# Side-chain swaps in a nanobody against FliT

The target is the flagellar protein FliT from Paenibacillus, possibly a single domain of it: MTDTEKLRHLVNKYSLLSNHTIANISELDEEQLLNYSEQRESIVNEIGSYTLLLTDDMKAEIKQLLIGEGVIVERMLEIKNEAAEWLEKRGNIRSQQNAYQHSYSADSVFIDYRK

The starting binder is a nanobody (VHH) of 120 residues: EVQLVESGGGLVQPGGSLRLSCTTSTSTFSNYLMGWYRQAPGKQRELVASINNPGNIYYADSMKGRFTISRDNARNTVFLEMNNLTTEDTAVYYCNAATVSSSGTIREYWGQGTQVTVSS

Backbone model:
């Protein structure tokens, strides 16, 4: 495939992954949301390799997908907060937030580096 | 495992029309991103058209106005209607399907292809 066809394919995959995750957001567990995050990171990084080929239509599609990510991020935070509340309810003050949530820049990976 | 079966290819004269069909074996067809690709001898496979589960459609620039993609979720089938065919449209046409599995990973499947030949 040409670079333009590869880019179109990447945008289609991003949309497929995002729409599925949003549509099933209340039913996905932590492992499924981590799988989403890993694949989303890979797709967005590859799209970044073709930024000069992005059409206005593709940019609009990506912008809508980025807006939709707010729903997914909120669900991830809800799961994290539920786990912390469960531990607090059992008399454990220490939460598990630092074991898997320390600042190895997970949020920066989802920051769009496009100009 | 999803099986994709293309049909409707054949020999047609320039200016003619063909309708390709791709039937899937899955009960979750409505969740799939469906696409048509083609490969002429000695050329790279190229995207012709795609249609996602909300119904958004993409056409490659060279196909716009001549080709129409559609889907029938009740019959688990995607179609490509091809009009005003020329010899440059001679290729094997492949059905492609993509979805997100229950584990949250993208899965992609290809059909075996159907030959379209445009010749006088």
């Amino acid at each position: 495939m040409t670079d333009t066809e590869k880019l179109r394919h990447l945008v289609n995959k991003y949309s497929l992954l995002s729409n599925h995750t949003i549509a099933n957001i209340s039913e996905l567990d932590e492992e499924q949301l981590l799988n989403y995050s890993e694949q989303r990171e890979s797709i967005v990084n590859e799209i970044g390799s073709y930024t000069l080929l992005l059409t206005d239509d593709m940019k609009a599609e990506i912008k809508q997908l980025l807006i939709g990510e707010g729903v997914i991020v909120e669900r991830m935070l809800e799961i994290k907060n539920e786990a912390a509340e469960w531990l607090e309810k059992r008399g454990n003050i220490r939460s598990q937030q630092n074991a898997y949530q320390h600042s190895y820049s997970a949020d920066s990976v989802f920051i769009d580096y496009r100009k | 495992e999803v099986q994709l079966v293309e049909s409707g290819g054949g020999l047609v004269q320039p200016g003619g029309s063909l309708r390709l069909s791709c039937t899937t074996s899955t009960s979750t067809f409505s969740n799939y991103l469906m696409g048509w690709y083609r490969q002429a001898p000695g050329k790279q496979r190229e995207l012709v058209a795609s249609i996602n589960n909300p119904g958004n459609i993409y056409y490659a620039d060279s196909m716009k106005g001549r080709f129409t993609i559609s889907r029938d979720n009740a019959r688990n089938t995607v179609f490509l209607e091809m009009n005003n065919l020329t010899t440059e449209d001679t290729a094997v046409y492949y059905c492609n399907a993509a979805t997100v599995s229950s584990s949250g990973t993208i899965r992609e499947y290809w059909g075996q292809g159907t030959q379209v030949t445009v010749s006088s």

The site is mostly helical. One stretch of FliT presents E5, R8, H9, N12 and K13, followed by L16, L17, H20 and T21. Another presents Q32, N35, Y36, Q39 and I43, while M1 and L28 lie in loops. The starting nanobody engages the site mainly through CDR3, its third binding loop, using both nonpolar side chains and backbone hydrogen bonds. Residues are numbered sequentially along each chain, with no antibody scheme.

All structures and outcomes here are computed predictions, and none comes from an experiment. Each variant is made from the best design so far, called the baseline, and compared with it.

Variant 1. The CDR3 swap E108N is predicted to impair binding severely. E108 only grazes the target's H9, yet with asparagine the nanobody cannot be placed reliably. The lost negative charge may matter near this rather basic stretch of FliT, but so light a contact does not explain so large a drop.

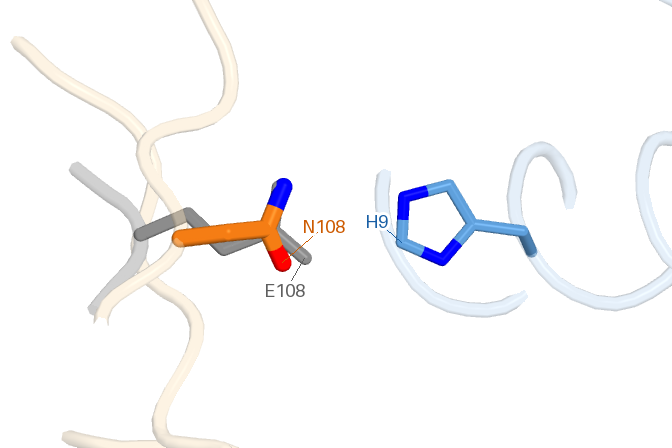
E108N is laid onto the earlier pose beside target H9, with the old side chain gray, the new one orange and target residues blue. In every panel, a dashed line is a polar contact in that particular model; the description keeps to bonds found in a majority of the models.

Variant 2. S101R, also in CDR3, ranks far worse. The serine lies at the fringe of the target's H20, and the arginine variant has no dependable pose. A long, positive side chain may be hard to accommodate here.

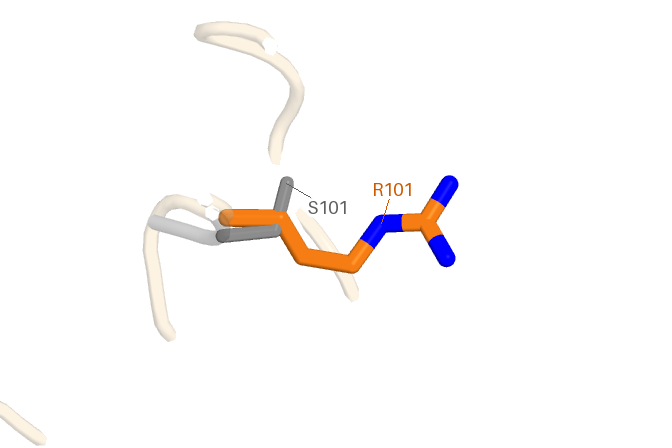
S101R is shown with no target residue near enough to draw.

Variant 3. S101D is predicted to improve binding and enters the baseline. Aspartate brushes the target's H20 just as serine does, so the contacts do not explain the gain. Set beside the arginine result, it suggests that this position prefers a short or negative side chain, perhaps through an effect on loop shape.

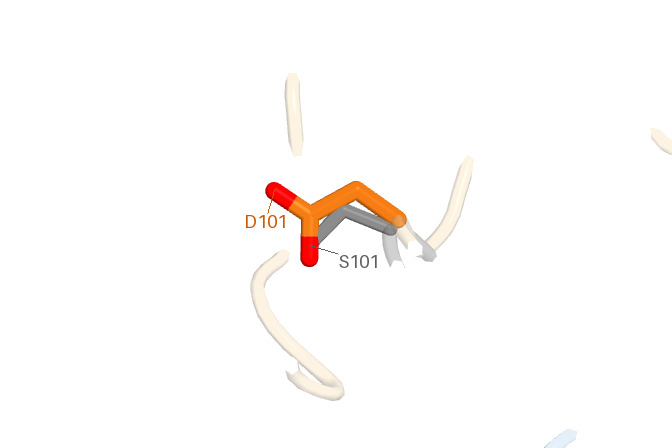
S101D is shown with no target residue within drawing range.

Variant 4. With T105G in CDR3, predicted binding is weaker. Threonine hydrogen-bonds to the target's N35, whereas glycine only skims N35 and Q39. Elsewhere, the binder's Y37 loses its packing against target M1. Glycine also frees the backbone, which may add to the cost of the missing bond.

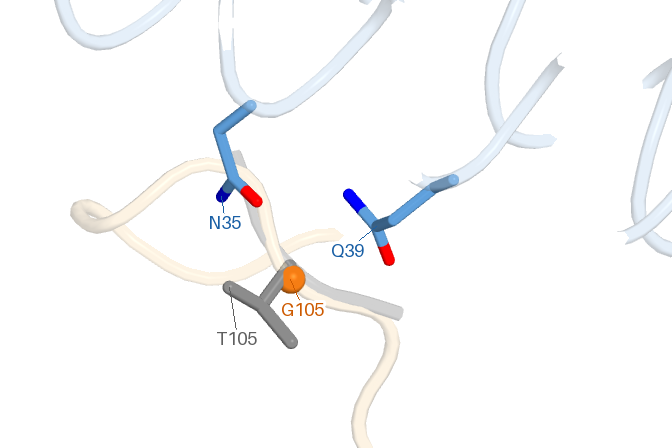
T105G appears beside target N35 and Q39.

Variant 5. A98F, near the start of CDR3, is inferior by the score. Alanine makes marginal contact with target L16, while the phenyl ring rests against target H9 and K13. However, the binder's V100 stops packing against target L17, and its E108 loses a hydrogen bond to H9. In this baseline, the ring seems to disturb more than it adds.

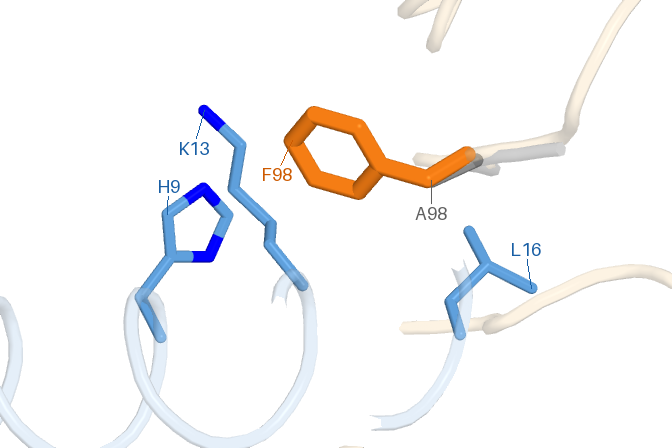
A98F is drawn with target H9, K13 and L16.

Variant 6. The CDR3 swap G104V ranks better and is carried forward. Glycine offers only a backbone hydrogen bond to target Q39. Valine keeps that bond and nestles among the target's H20, L28, Q32 and Y36. It probably fills a hollow that glycine leaves empty, burying nonpolar surface without displacing the backbone.

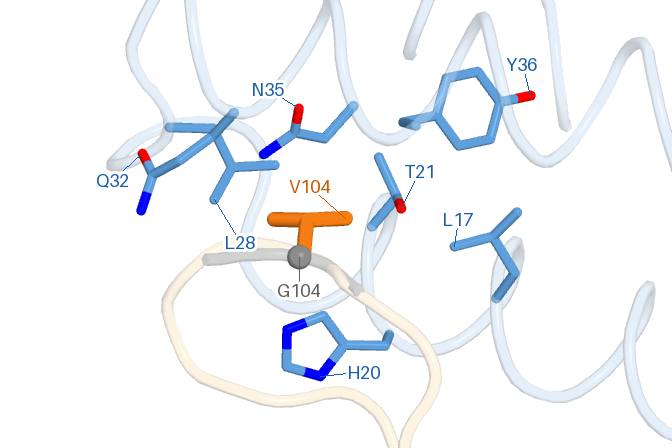
G104V sits among target L17, H20, T21, L28, Q32, N35 and Y36.

Variant 7. I106V, further along CDR3, weakens predicted binding. Isoleucine lies against target K13 and L17. Valine, one carbon smaller, retains L17 and the backbone bond to target Q39 but loses K13. The stem of a lysine is a useful nonpolar surface, and the extra carbon appears necessary to reach it.

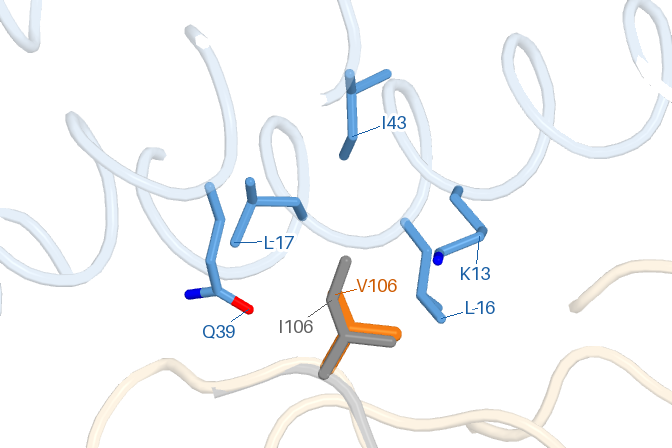
I106V is shown with target K13, L16, L17, Q39 and I43.

Variant 8. T105G, now made alongside the binder's V104, ranks far worse. In this baseline threonine has only glancing contact with target N35 and Q39, yet the glycine variant yields no credible placement. Direct contacts cannot account for this, so the likelier cause is a loop made too flexible.

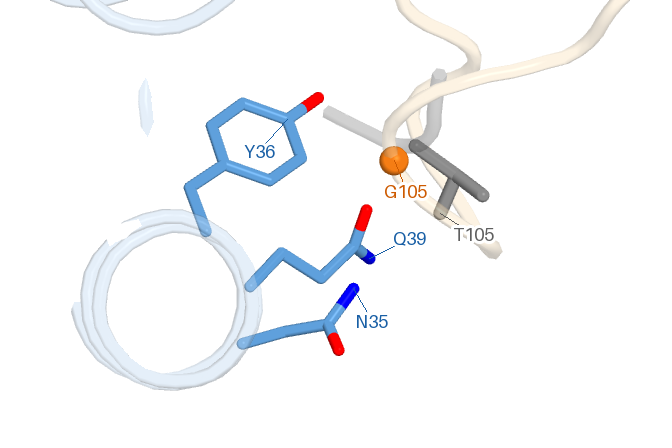
T105G is drawn near target N35, Y36 and Q39.

Variant 9. Together, the CDR3 swaps S102Q and T105P are far inferior by the score. Beforehand, the backbone of S102 bonds to target Q32, and T105 lightly meets target N35 and Q39. Afterwards, the pose is too uncertain to read. Proline restricts the backbone and could distort the loop, but neither swap is tested alone.

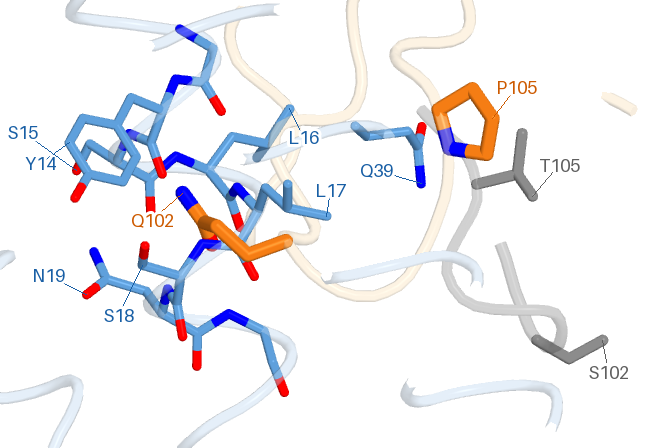
S102Q and T105P are laid onto the earlier pose, with target K13 through H20 and Q39.

Variant 10. S50G in CDR2 leaves predicted binding about the same, and the baseline keeps serine. A faint contact with target N12 disappears, and glycine forms no lasting replacement. The serine side chain apparently contributes little in this baseline.

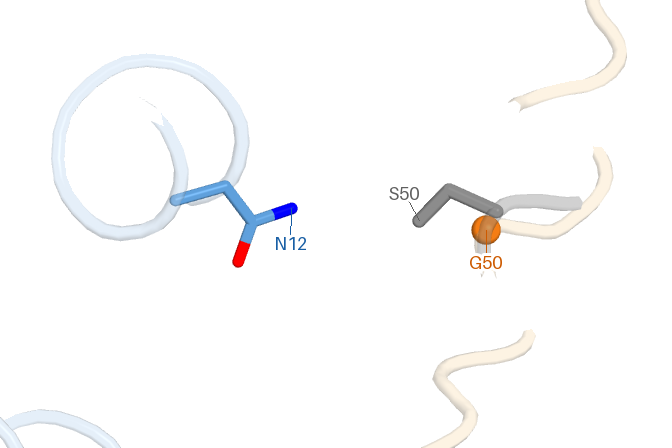
S50G appears next to target N12.

Variant 11. S103I in CDR3 is predicted to impair binding. Both residues hydrogen-bond to target N35 through the backbone, so the contacts leave the loss unexplained. Isoleucine gains no packing, and its greasy, branched side chain may be left exposed or may strain the loop.

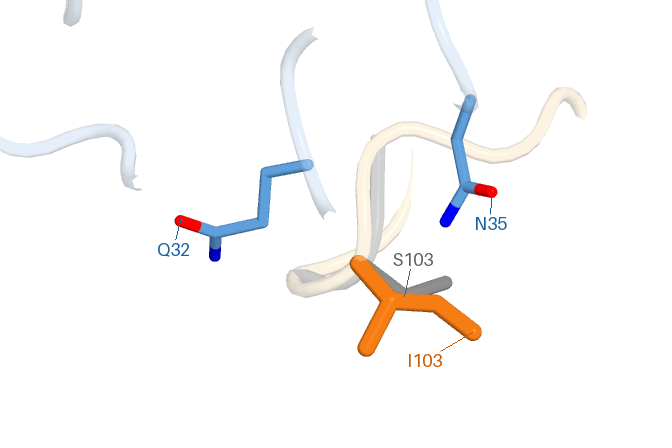
S103I is shown with target Q32 and N35.

Variant 12. Pairing S102N with I106R in CDR3 makes predicted binding much weaker. The nanobody adopts a different pose. Position 102 trades its backbone bond to target Q32 for packing against L34, and position 106 leaves target K13, L17 and Q39 for A83 and W86. Arginine may be a poor fit for isoleucine's nonpolar seat, though the effects of the swaps cannot be separated.

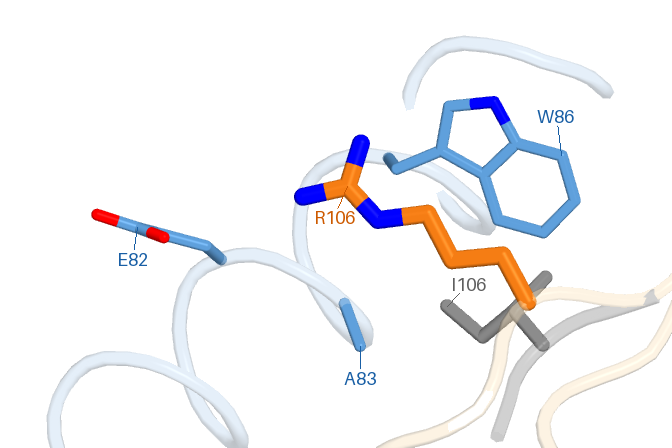
I106R is drawn with target E82, A83 and W86, with the old binder laid onto the new pose.

Variant 13. A98F combined with T105L is superior by the score, and both CDR3 swaps join the baseline. Position 98 again goes from grazing target L16 to resting against H9 and K13. Leucine packs against target N35, where threonine only skims N35 and Q39. A98F alone ranks worse in variant 5, but that design also lacks V104. The gain could therefore come from leucine, from the pair, or from a setting that now suits the ring.

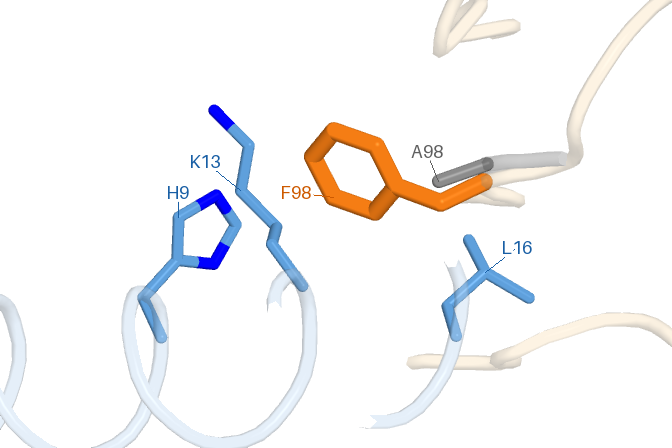
A98F appears with target H9, K13 and L16.

Variant 14. L105V ranks about level with the baseline, so leucine stays. Valine lies against target N35 much as leucine does. Given the glycine results, the position seems to benefit from a side chain without being particular about these two shapes.

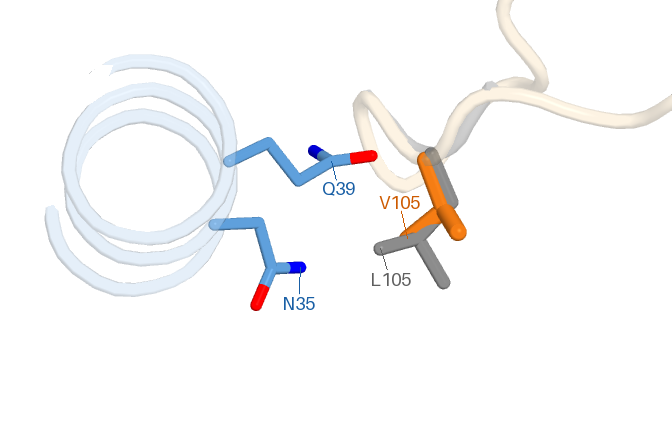
L105V is shown beside target N35 and Q39.

Variant 15. The CDR3 pair V100M and S103T is predicted to impair binding greatly. In the baseline, V100 sits against target L16 and H20, and the backbone of S103 bonds to target N35. The variant has no trustworthy pose. Methionine may be too long, or threonine's branch may crowd the loop, and either or both could be responsible.

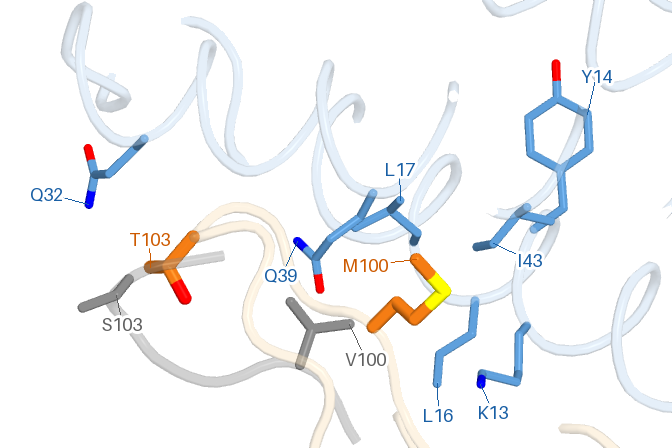
V100M and S103T are laid onto the earlier pose, with target K13, Y14, L16, L17, Q32, Q39 and I43.

Variant 16. V104L ranks worse. Leucine preserves the backbone bond to target Q39 and the packing with L28 and Q32, but it exchanges H20 and Y36 for T21. Valine outranks both glycine and leucine here, which suggests a hollow of limited size.

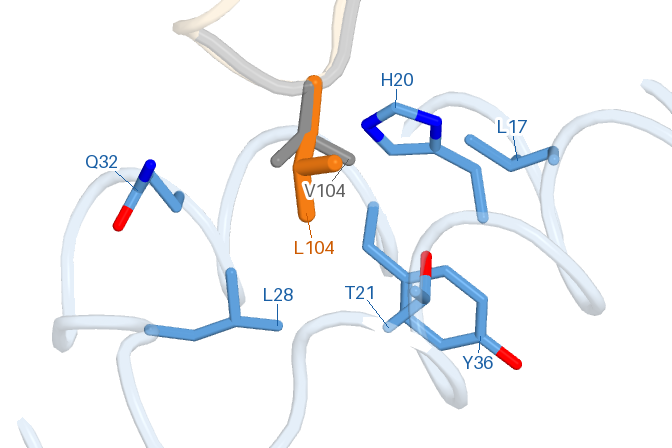
V104L sits among target L17, H20, T21, L28, Q32 and Y36.

Variant 17. With Y58D in CDR2, predicted binding is far weaker. Tyrosine leans on the target's R8, whereas aspartate finds no stable partner and the pose shifts. The binder's S50 loses the hydrogen bond it makes to target N12 in this baseline, and its E46 moves away from the like-charged target E5. Aspartate could in principle pair with arginine, but a broad ring apparently serves better here than a short, oppositely charged side chain.

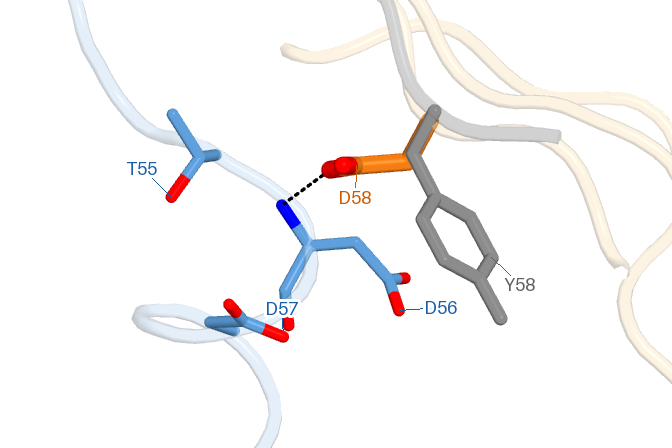
Y58D is drawn with target T55, D56 and D57, with the old binder laid onto the new pose.

The best design overall is variant 13, which carries A98F, S101D, G104V and T105L. It ranks far better than the start, and its interface is predicted with moderate confidence.

Its sequence is: EVQLVESGGGLVQPGGSLRLSCTTSTSTFSNYLMGWYRQAPGKQRELVASINNPGNIYYADSMKGRFTISRDNARNTVFLEMNNLTTEDTAVYYCNAFTVDSSVLIREYWGQGTQVTVSS

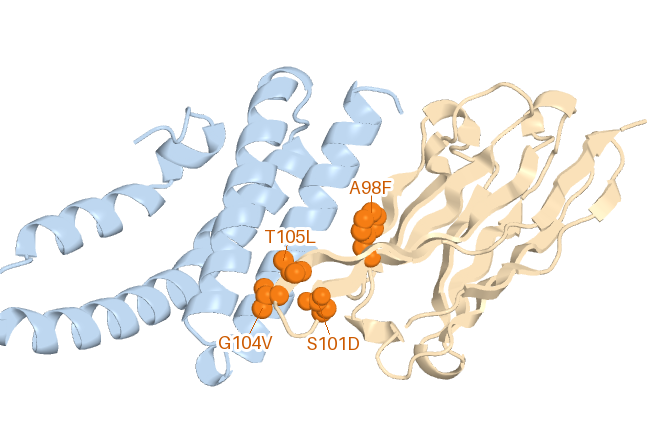
The whole final complex has the target in pale blue and the binder in pale orange, with side chains that differ from the start as orange spheres.

Against this face of FliT, the predictions favor a CDR3 that combines backbone hydrogen bonds with closely fitted nonpolar side chains. Binder positions 102 and 103 bond to target Q32 and N35, and positions 104 and 106 bond to Q39. Valine is preferred at 104, among target H20, L28, Q32 and Y36, and isoleucine at 106, across target K13 and L17. Leucine or valine suits 105, aspartate suits 101, and serine is favored over isoleucine at 103. The binder's V100 covers target L16 and H20, while its F98, against H9 and K13, is supported only in the company of V104 and L105.

Outside CDR3, the predictions favor keeping the binder's aromatic Y58 against target R8. Its L33 and S50 meet target N12 and its Y37 bonds to H9, though no variant shows these contacts to be essential. The binder residues to avoid are glycine at 105, arginine at 101, aspartate at 58, leucine at 104, valine at 106 and asparagine at 108. Even positions that scarcely meet FliT deserve care, since changing them can cost the entire predicted pose.